# Side-chain substitutions in a minibinder against a bacterial HPt domain-containing protein

The target is a bacterial HPt domain-containing protein.

Target sequence: MKTFLCSNRDKLLAKINGQLAFLEVALKALKDADIGEKLVTHMHRGITAIRGTLRTAESPELEVFVCDLEDLLGLICAGELELSPKMVALLRFSTSALSQGVDALRHDESVEDAIKEARDAVFSLLLDHAVTVRR

Starting minibinder sequence: MKKLSRDQREGRILVRFAPRLFEYADRYDVDMGKLAKDLVRRVIRKADKKGVDEDEEDEVADEVVEEFFAELEAAEEAAA

Backbone model:
């Protein structure tokens, strides 16, 4: 086990925080239906970039959660899931949970505890959608 | 009578620059949040100075976005 990853890991986590700050700008504006599709498209690309950065941070829990968020945003972009007020609330909750997970990783605290509720909600929604569309 | 909130203005501006920001971030190691905030602030400042409506603000955004990335690209070329 490498004991001196902290400096490199701190740089990766700082980059992710910058990427999350970009997503937060988009989330604040999601009330405007006219630009909602375009905002979600850019949020989707932003989460994809976060996934790429996380690949080297050695956090399987965060990587799985980010992959699920990427899939969720992709379905919204494709018009397969509606950008409803409930969906907006889930996206805000999930982004907050991701930020808390990154903080937990930085402080060697439980990432699982930080993200579990949001991850479970996103995964359940993805699973329900997959079952519905298959039929 | 009703005007866009600051958050709504920022979102509309973000939509116009996001492709350029991602292309730039693919090539250079940058703080996307910082650049996004800097660019939004620049557009709003210029639009407020001109006193434009929301349609004209989109045009201001296009101009500022082009200038902003031209400056960044030139700085990178000079550093290379």
């Amino acid at each position: 086990m490498k004991t001196f990853l902290c400096s490199n890991r701190d740089k990766l986590l700082a980059k992710i925080n910058g990427q999350l700050a970009f997503l937060e700008v988009a989330l604040k504006a999601l009330k405007d239906a006219d630009i909602g599709e375009k905002l979600v498209t850019h949020m989707h690309r932003g989460i994809t970039a976060i996934r790429g950065t996380l690949r080297t941070a050695e956090s399987p829990e965060l990587e799985v959660f980010v992959c699920d968020l990427e899939d969720l945003l992709g379905l919204i972009c494709a018009g397969e899931l509606e950008l409803s007020p409930k969906m907006v609330a889930l996206l805000r909750f999930s982004t907050s949970a991701l930020s808390q997970g990154v903080d937990a990783l930085r402080h060697d605290e439980s990432v699982e505890d930080a993200i579990k509720e949001a991850r479970d909600a996103v995964f359940s929604l993805l699973l329900d959608h997959a079952v519905t569309v298959r039929r | 009578m009703k005007k866009l909130s600051r958050d709504q203005r920022e979102g509309r501006i973000l939509v116009r620059f996001a492709p350029r920001l991602f292309e730039y971030a693919d090539r250079y190691d940058v703080d996307m949040g910082k650049l996004a905030k800097d660019l939004v602030r620049r557009v709003i400042r210029k639009a407020d100075k001109k006193g434009v409506d929301e349609d004209e603000e989109d045009e201001v955004a296009d101009e500022v976005v082009e200038e902003f990335f031209a400056e960044l690209e030139a700085a990178e070329e000079a550093a290379a």

All structures and binding effects described here, however plausible, are computed rather than measured.

## 1. Binder positions 11, 12 and 15

With Gly11→Val, Arg12→Val and Val15→Trp introduced, the predicted affinity falls sharply. In the starting design, all three sit on the binder's first helix: Gly11 grazes target Ala29, Ile35 and Leu39, Arg12 rests against Ile35, and Val15 meets Lys38 and Leu39. The candidate has no reliably modelled binding mode. Added bulk at 11 or 15 may crowd this patch.

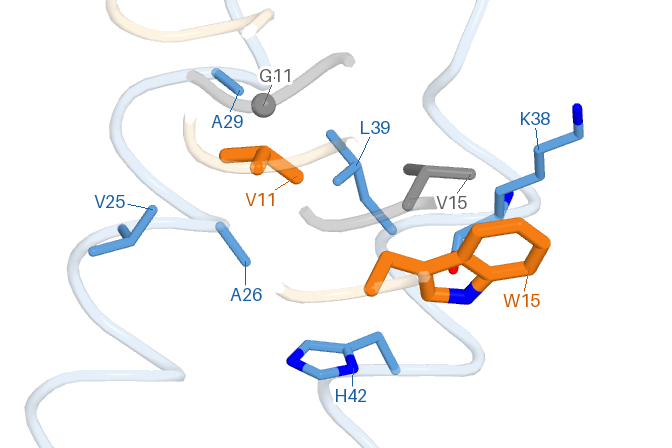
Binder Val15→Trp and Gly11→Val near target Ala29, Lys38 and Leu39, with old side chains gray, new ones orange and target residues blue. Here and below, any dashes link polar atoms that lie close in one sampled model; the discussion ignores those that don't recur across predictions.

## 2. Binder positions 7 and 19

Once Asp7→Ile and Pro19→Asn are made, the modelled interaction is severely undermined. Asp7 originally lies against target Lys28 and Pro19 against target His42, but the candidate cannot be placed with confidence. Losing a negative charge beside lysine, or a rigid ring beside histidine, could be responsible.

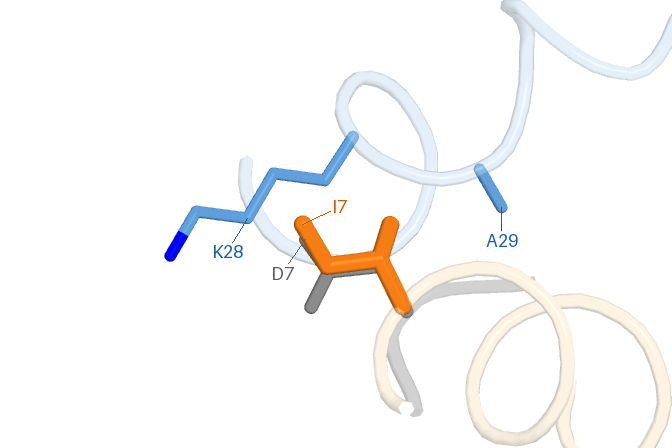
Binder Asp7→Ile beside target Lys28 and Ala29.

## 3. Binder positions 10, 11 and 22

Under Glu10→Met, Gly11→Trp and Phe22→Glu, the computed affinity moves steeply downward, and no dependable complex emerges. Glu10 has no lasting contact to lose, whereas the binder's Phe22 covers the target's own Phe22, Arg45 and Gly46. Glutamate may suit that partly nonpolar surface poorly, and tryptophan may not fit where Gly11 approaches the target.

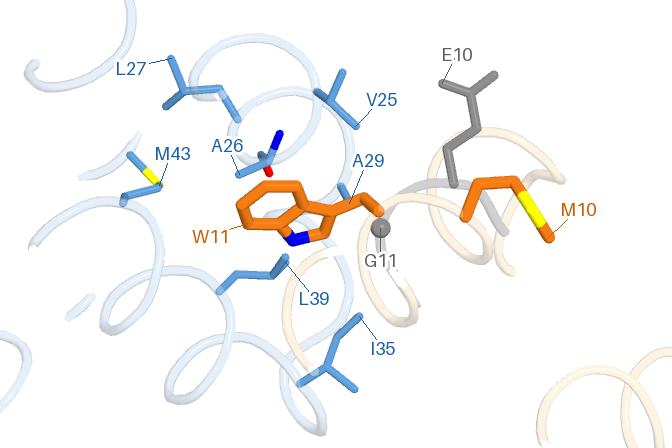
Binder Gly11→Trp and Glu10→Met, overlaid on the earlier pose, near target Val25, Ala29, Ile35 and Leu39.

## 4. Binder positions 14, 15 and 22

With Leu14→Val, Val15→Leu and Phe22→Ala, the binder's predicted hold loosens greatly. Leu14 normally nestles against target Phe22, Val25 and Ala26, while the candidate's placement is uncertain. Shortening binder residues 14 and 22 probably strips nonpolar cover from target Phe22, though the longer side chain at 15 may also interfere.

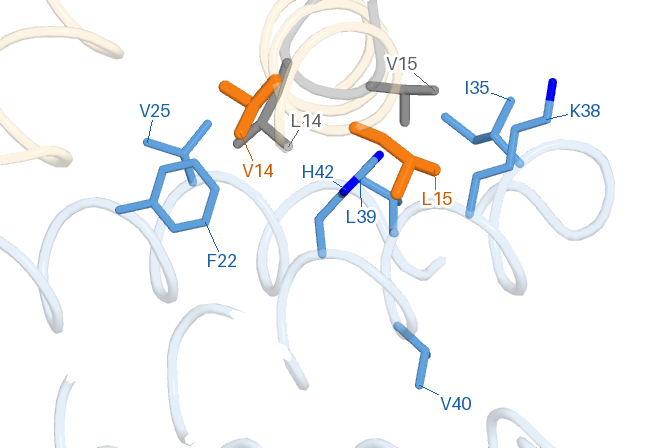
Binder Leu14→Val and Val15→Leu, overlaid on the earlier pose, near target Phe22, Val25, Lys38 and Leu39.

## 5. Binder positions 21 and 22

In comparison to the best design so far, the binder carrying Leu21→Asp and Phe22→Val shows a large loss of predicted affinity. Both original residues press on target Phe22, and their replacements yield no trustworthy arrangement. A carboxylate and a short, branched side chain are likely poor partners for that aromatic ring.

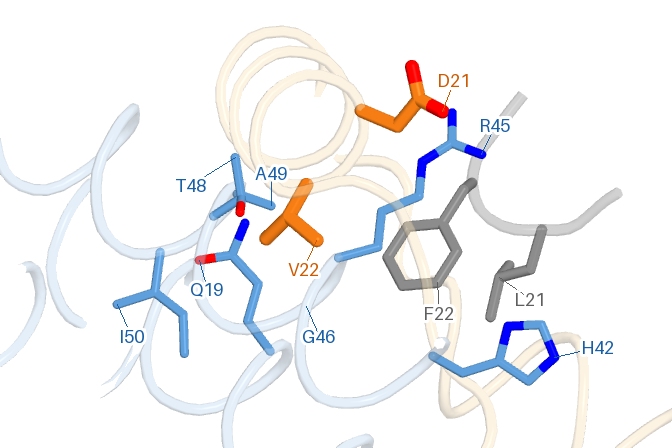
Binder Phe22→Val and Leu21→Asp, overlaid on the earlier pose, near target His42, Arg45 and Gly46.

## 6. Binder positions 14 and 32

Predicted binding strength for the Leu14→Trp and Met32→Leu candidate seems higher than for the best design so far. Trp14 keeps leucine's contacts with target Phe22, Val25 and Ala26, extends to Leu39 and His42, and forms a hydrogen bond to the backbone of target Phe22. Its indole offers both a broad nonpolar face and an NH donor.

On the second helix, Leu32 meets target Phe22 as methionine did. Binder Ala36 now touches that ring too, and Val15 reaches target His42. The contacts point toward tryptophan as the source of the gain, but neither substitution is tested alone. Both are carried forward.

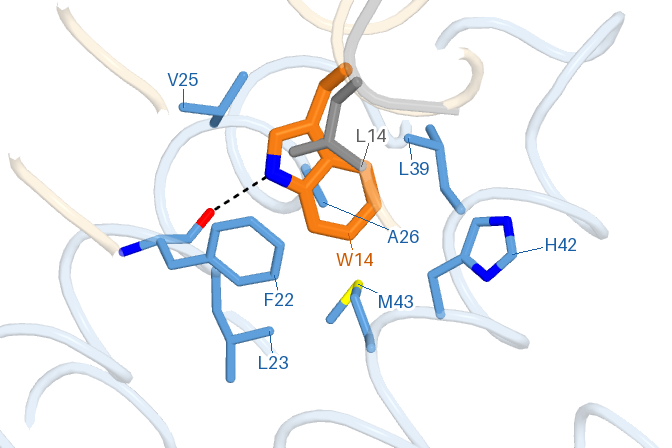
Binder Leu14→Trp among target Phe22, Val25, Ala26, Leu39 and His42.

## 7. Binder positions 10, 14 and 31

With Glu10→Val, Trp14→Val and Asp31→Phe introduced, the computed affinity drops far. Val14 retains only target Phe22 and Leu39 and loses the hydrogen bond. Binder Arg12 also parts from target Ile35, and Leu21 from target Phe22.

Val10 merely brushes the target, while Phe31, in a loop, settles against target Ala14 and Gly18. Other contacts appear, including a salt bridge from binder Asp29 to target Lys15, but apparently they cannot make up for the losses.

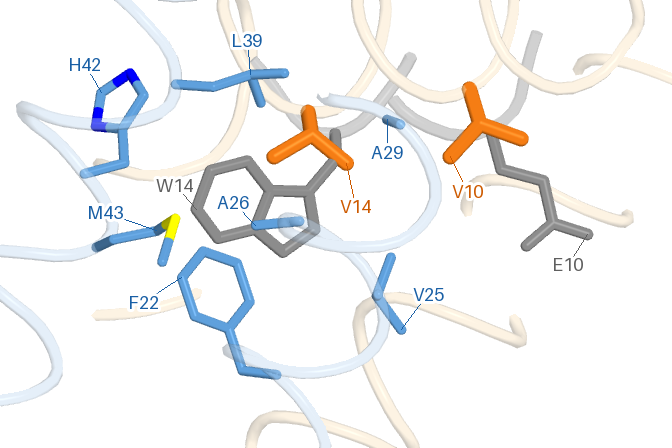
Binder Trp14→Val and Glu10→Val near target Phe22, Val25, Ala29 and Leu39.

## 8. Binder positions 22, 26 and 32

Once Phe22→Trp, Asp26→Asn and Leu32→Met are made, the predicted interaction stays about as strong as in the best design so far. Trp22 keeps target Phe22 and Gly46 but trades His42 and Arg45 for Gln19 and Ala49. Neutral Asn26 gives up the salt bridge to target Arg45, and Met32 still meets target Phe22. Gains and losses may cancel, or each may be small. The substitutions are not kept.

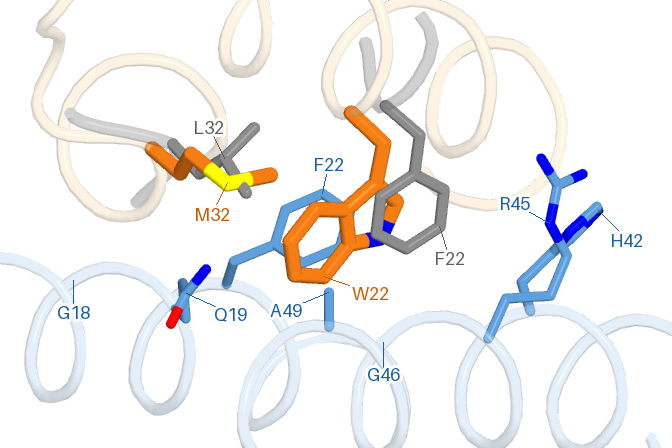
Binder Phe22→Trp and Leu32→Met near target Gln19, Phe22, Gly46 and Ala49.

## 9. Binder positions 31 and 32

Under Asp31→Glu and Leu32→Ile, the modelled affinity moves far downward, leaving the binding mode unresolved. Asp31 only skims target Gly18, whereas Leu32 leans on target Phe22. Isoleucine branches closer to the backbone than leucine and may fit less well, although the longer glutamate could share the blame.

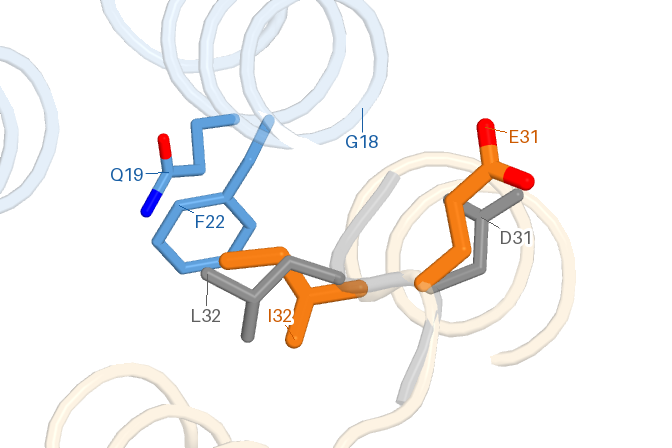
Binder Leu32→Ile and Asp31→Glu near target Gly18, Gln19 and Phe22.

## 10. Binder position 32

With Leu32→Phe, the binder's expected hold loosens drastically. Leucine's contact with target Phe22 gives way to no well-defined complex. As this substitution stands alone, nonpolar character is evidently not enough here, and a rigid ring may be too bulky.

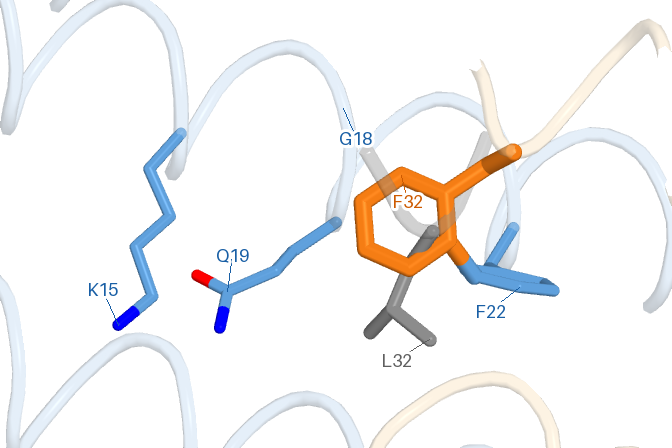
Binder Leu32→Phe near target Lys15, Gly18, Gln19 and Phe22.

## 11. Binder positions 14, 22 and 26

Compared with the best design so far, the binder carrying Trp14→Phe, Phe22→Tyr and Asp26→Ser shows a heavy loss of predicted affinity and no reliable placement. Phenylalanine lacks tryptophan's hydrogen-bond donor, tyrosine adds a hydroxyl to a packed ring, and serine cannot form a salt bridge with target Arg45. Candidate 8 tolerates losing that bridge, which casts more suspicion on the aromatic exchanges.

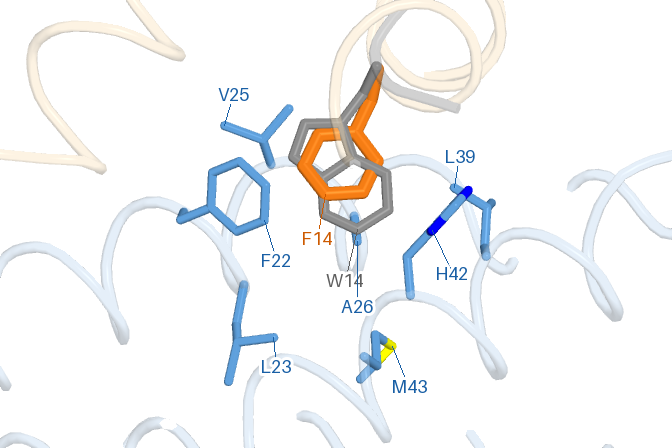
Binder Trp14→Phe among target Phe22, Val25, Ala26, Leu39 and His42.

## 12. Binder positions 14, 21 and 26

Computed binding strength for the Trp14→Arg, Leu21→Lys and Asp26→Gln candidate seems far lower than for the best design so far. No convincing complex forms. Two nonpolar partners of target Phe22 become positively charged, and the acid paired with target Arg45 becomes neutral. Burying charges against an aromatic and aliphatic patch is a likely cost.

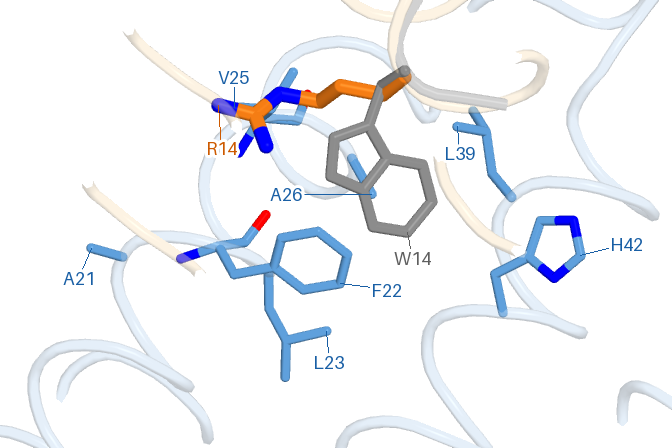
Binder Trp14→Arg, overlaid on the earlier pose, near target Phe22, Val25, Leu39 and His42.

## 13. Binder positions 11 and 21

With Gly11→Trp and Leu21→Trp introduced, the predicted affinity plunges and the binder's position becomes uncertain. Gly11 lies just within reach of target Val25, Ala29, Ile35 and Leu39, and Leu21 already contacts target Phe22. Either site may lack room for an indole. Every enlargement of Gly11 so far accompanies a large predicted loss, though always alongside other substitutions.

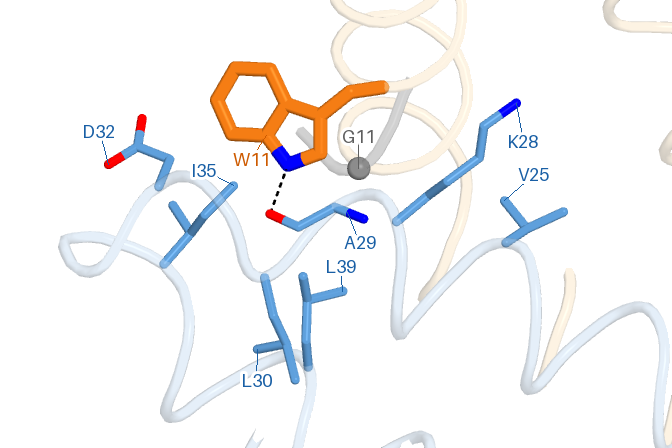
Binder Gly11→Trp near target Val25, Ala29, Ile35 and Leu39.

## 14. Binder positions 14 and 22

Once Trp14→Ile and Phe22→Tyr are made, the modelled interaction is badly weakened, with no credible bound arrangement. Isoleucine offers neither tryptophan's reach toward target Leu39 and His42 nor its hydrogen bond. Tyrosine at 22 again appears together with the loss of Trp14, so its own effect remains unknown.

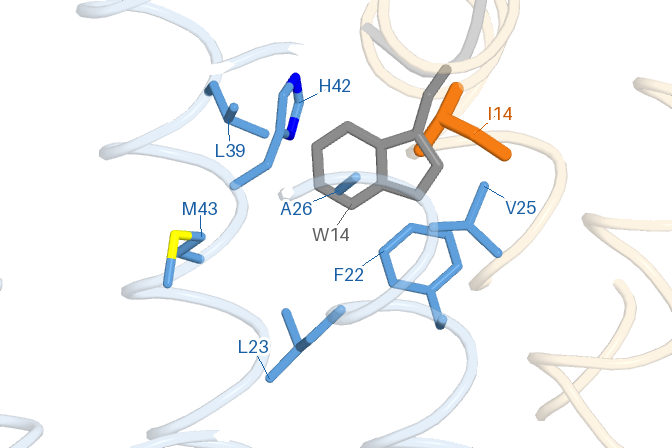
Binder Trp14→Ile among target Phe22, Val25, Ala26, Leu39 and His42.

## 15. Binder position 32

Under Leu32→Val, the predicted affinity moves sharply downward. Valine still touches target Phe22 and adds Gln19, so the contacts do not explain the loss. Across the candidates, leucine and methionine are tolerated here while valine, isoleucine and phenylalanine fare poorly. This suggests a preference for a flexible aliphatic chain without branching next to the backbone.

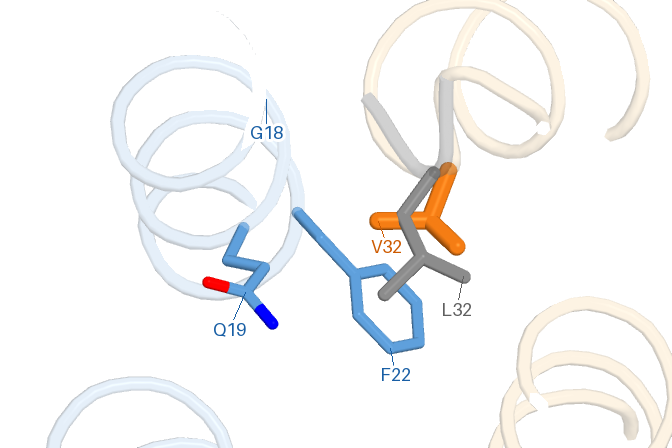
Binder Leu32→Val near target Gly18, Gln19 and Phe22.

## 16. Binder position 65

With Val65→Gly, the binder's computed hold tightens. This third-helix position makes no lasting contact with the target before or after, and the only interface change is that binder Val15 leaves target His42. The contacts do not account for the gain, which may arise indirectly within the binder. Gly65 is carried forward.

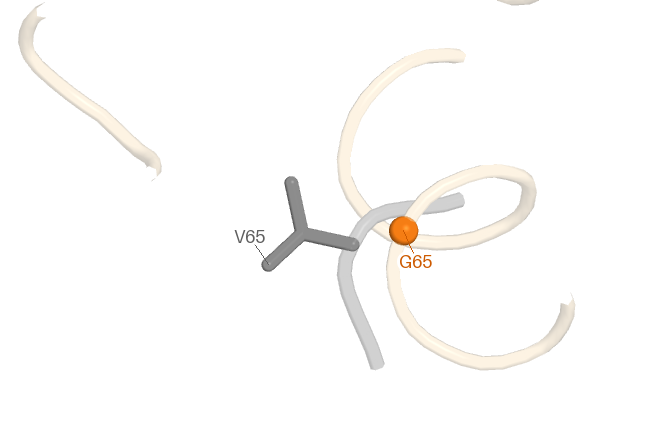
Binder Val65→Gly, with no target residue close enough to be drawn.

## 17. Binder positions 18, 22 and 32

Relative to the best design so far, the binder carrying Ala18→Arg, Phe22→Trp and Leu32→Arg shows a large loss of predicted affinity and cannot be positioned reliably. Ala18 sits against target His42 and Leu32 against target Phe22. Since candidate 8 accommodates Trp22, the long, charged arginines are the likelier cause.

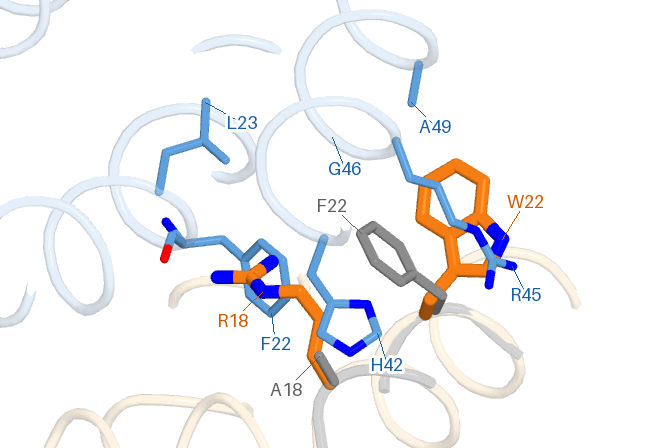
Binder Phe22→Trp and Ala18→Arg, overlaid on the earlier pose, near target Phe22, His42, Arg45 and Gly46.

## 18. Binder positions 22, 23 and 28

Predicted binding strength for the Phe22→Met, Glu23→Asp and Tyr28→Ser candidate seems higher than for the best design so far. Met22 keeps target Phe22 and Arg45 and exchanges Gly46 for His42. Where Glu23 has no persistent partner, Asp23 forms a salt bridge with target Arg45, joining binder Asp26. Loop position 28 has no stable target contact in either form.

Flexible packing and the added charge pair could both help, but their shares cannot be separated. All three substitutions are kept.

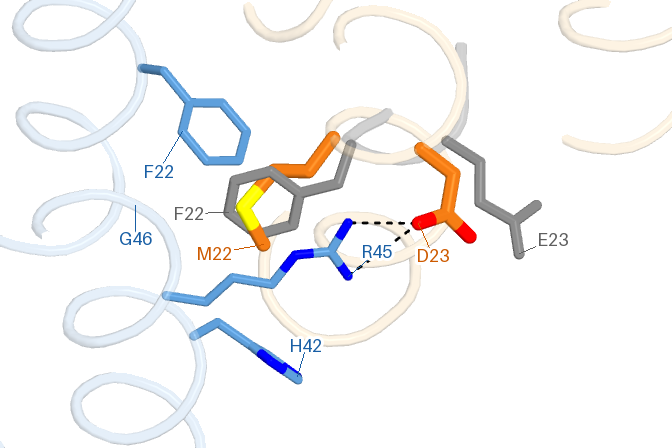
Binder Phe22→Met and Glu23→Asp near target Phe22, His42, Arg45 and Gly46.

## The resulting design

Candidate 18 is the best design overall, with a confidently modelled interface and far stronger predicted binding than the start. It carries Leu14→Trp, Phe22→Met, Glu23→Asp, Tyr28→Ser, Met32→Leu and Val65→Gly.

Final sequence: MKKLSRDQREGRIWVRFAPRLMDYADRSDVDLGKLAKDLVRRVIRKADKKGVDEDEEDEVADEVGEEFFAELEAAEEAAA

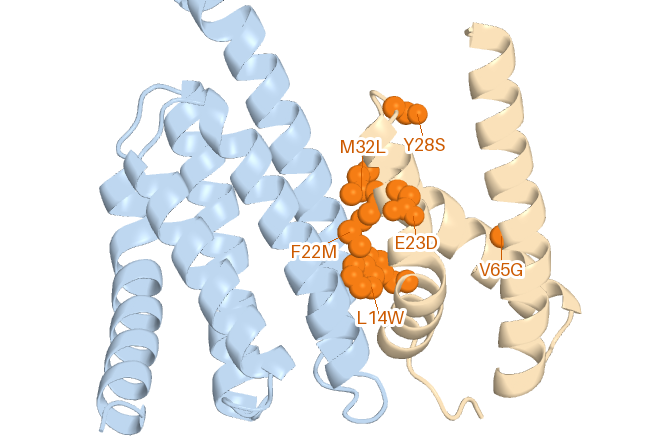
The final complex, with the target pale blue, the binder pale orange and side chains that differ from the start as orange spheres.

## What this target wants from a binder

The predictions favor a nonpolar enclosure around target Phe22, built from binder Trp14, Leu21, Met22, Leu32 and Ala36. Tryptophan suits position 14, where it spans target Val25, Ala26, Leu39, His42 and Met43 and forms a hydrogen bond to the backbone of target Phe22. Position 32 accepts leucine or methionine. Position 22 accepts methionine, phenylalanine or, in one combination, tryptophan.

Around this core, the favored designs keep Gly11 small, Val15 against target Ile35, Lys38 and Leu39, and Ala18 and Pro19 against target His42. Binder Asp7 lies beside target Lys28, and the Gly33 backbone bonds to that of target Gly18. Aspartates at 23 and 26 complement target Arg45, although the bridge from 26 does not appear indispensable.

The predictions argue most directly against valine or phenylalanine at binder position 32. On evidence from combined substitutions, they also disfavor replacing Trp14, shrinking residue 22 to alanine or valine, adding bulk at 11 or 18, and placing charges in the nonpolar enclosure around target Phe22.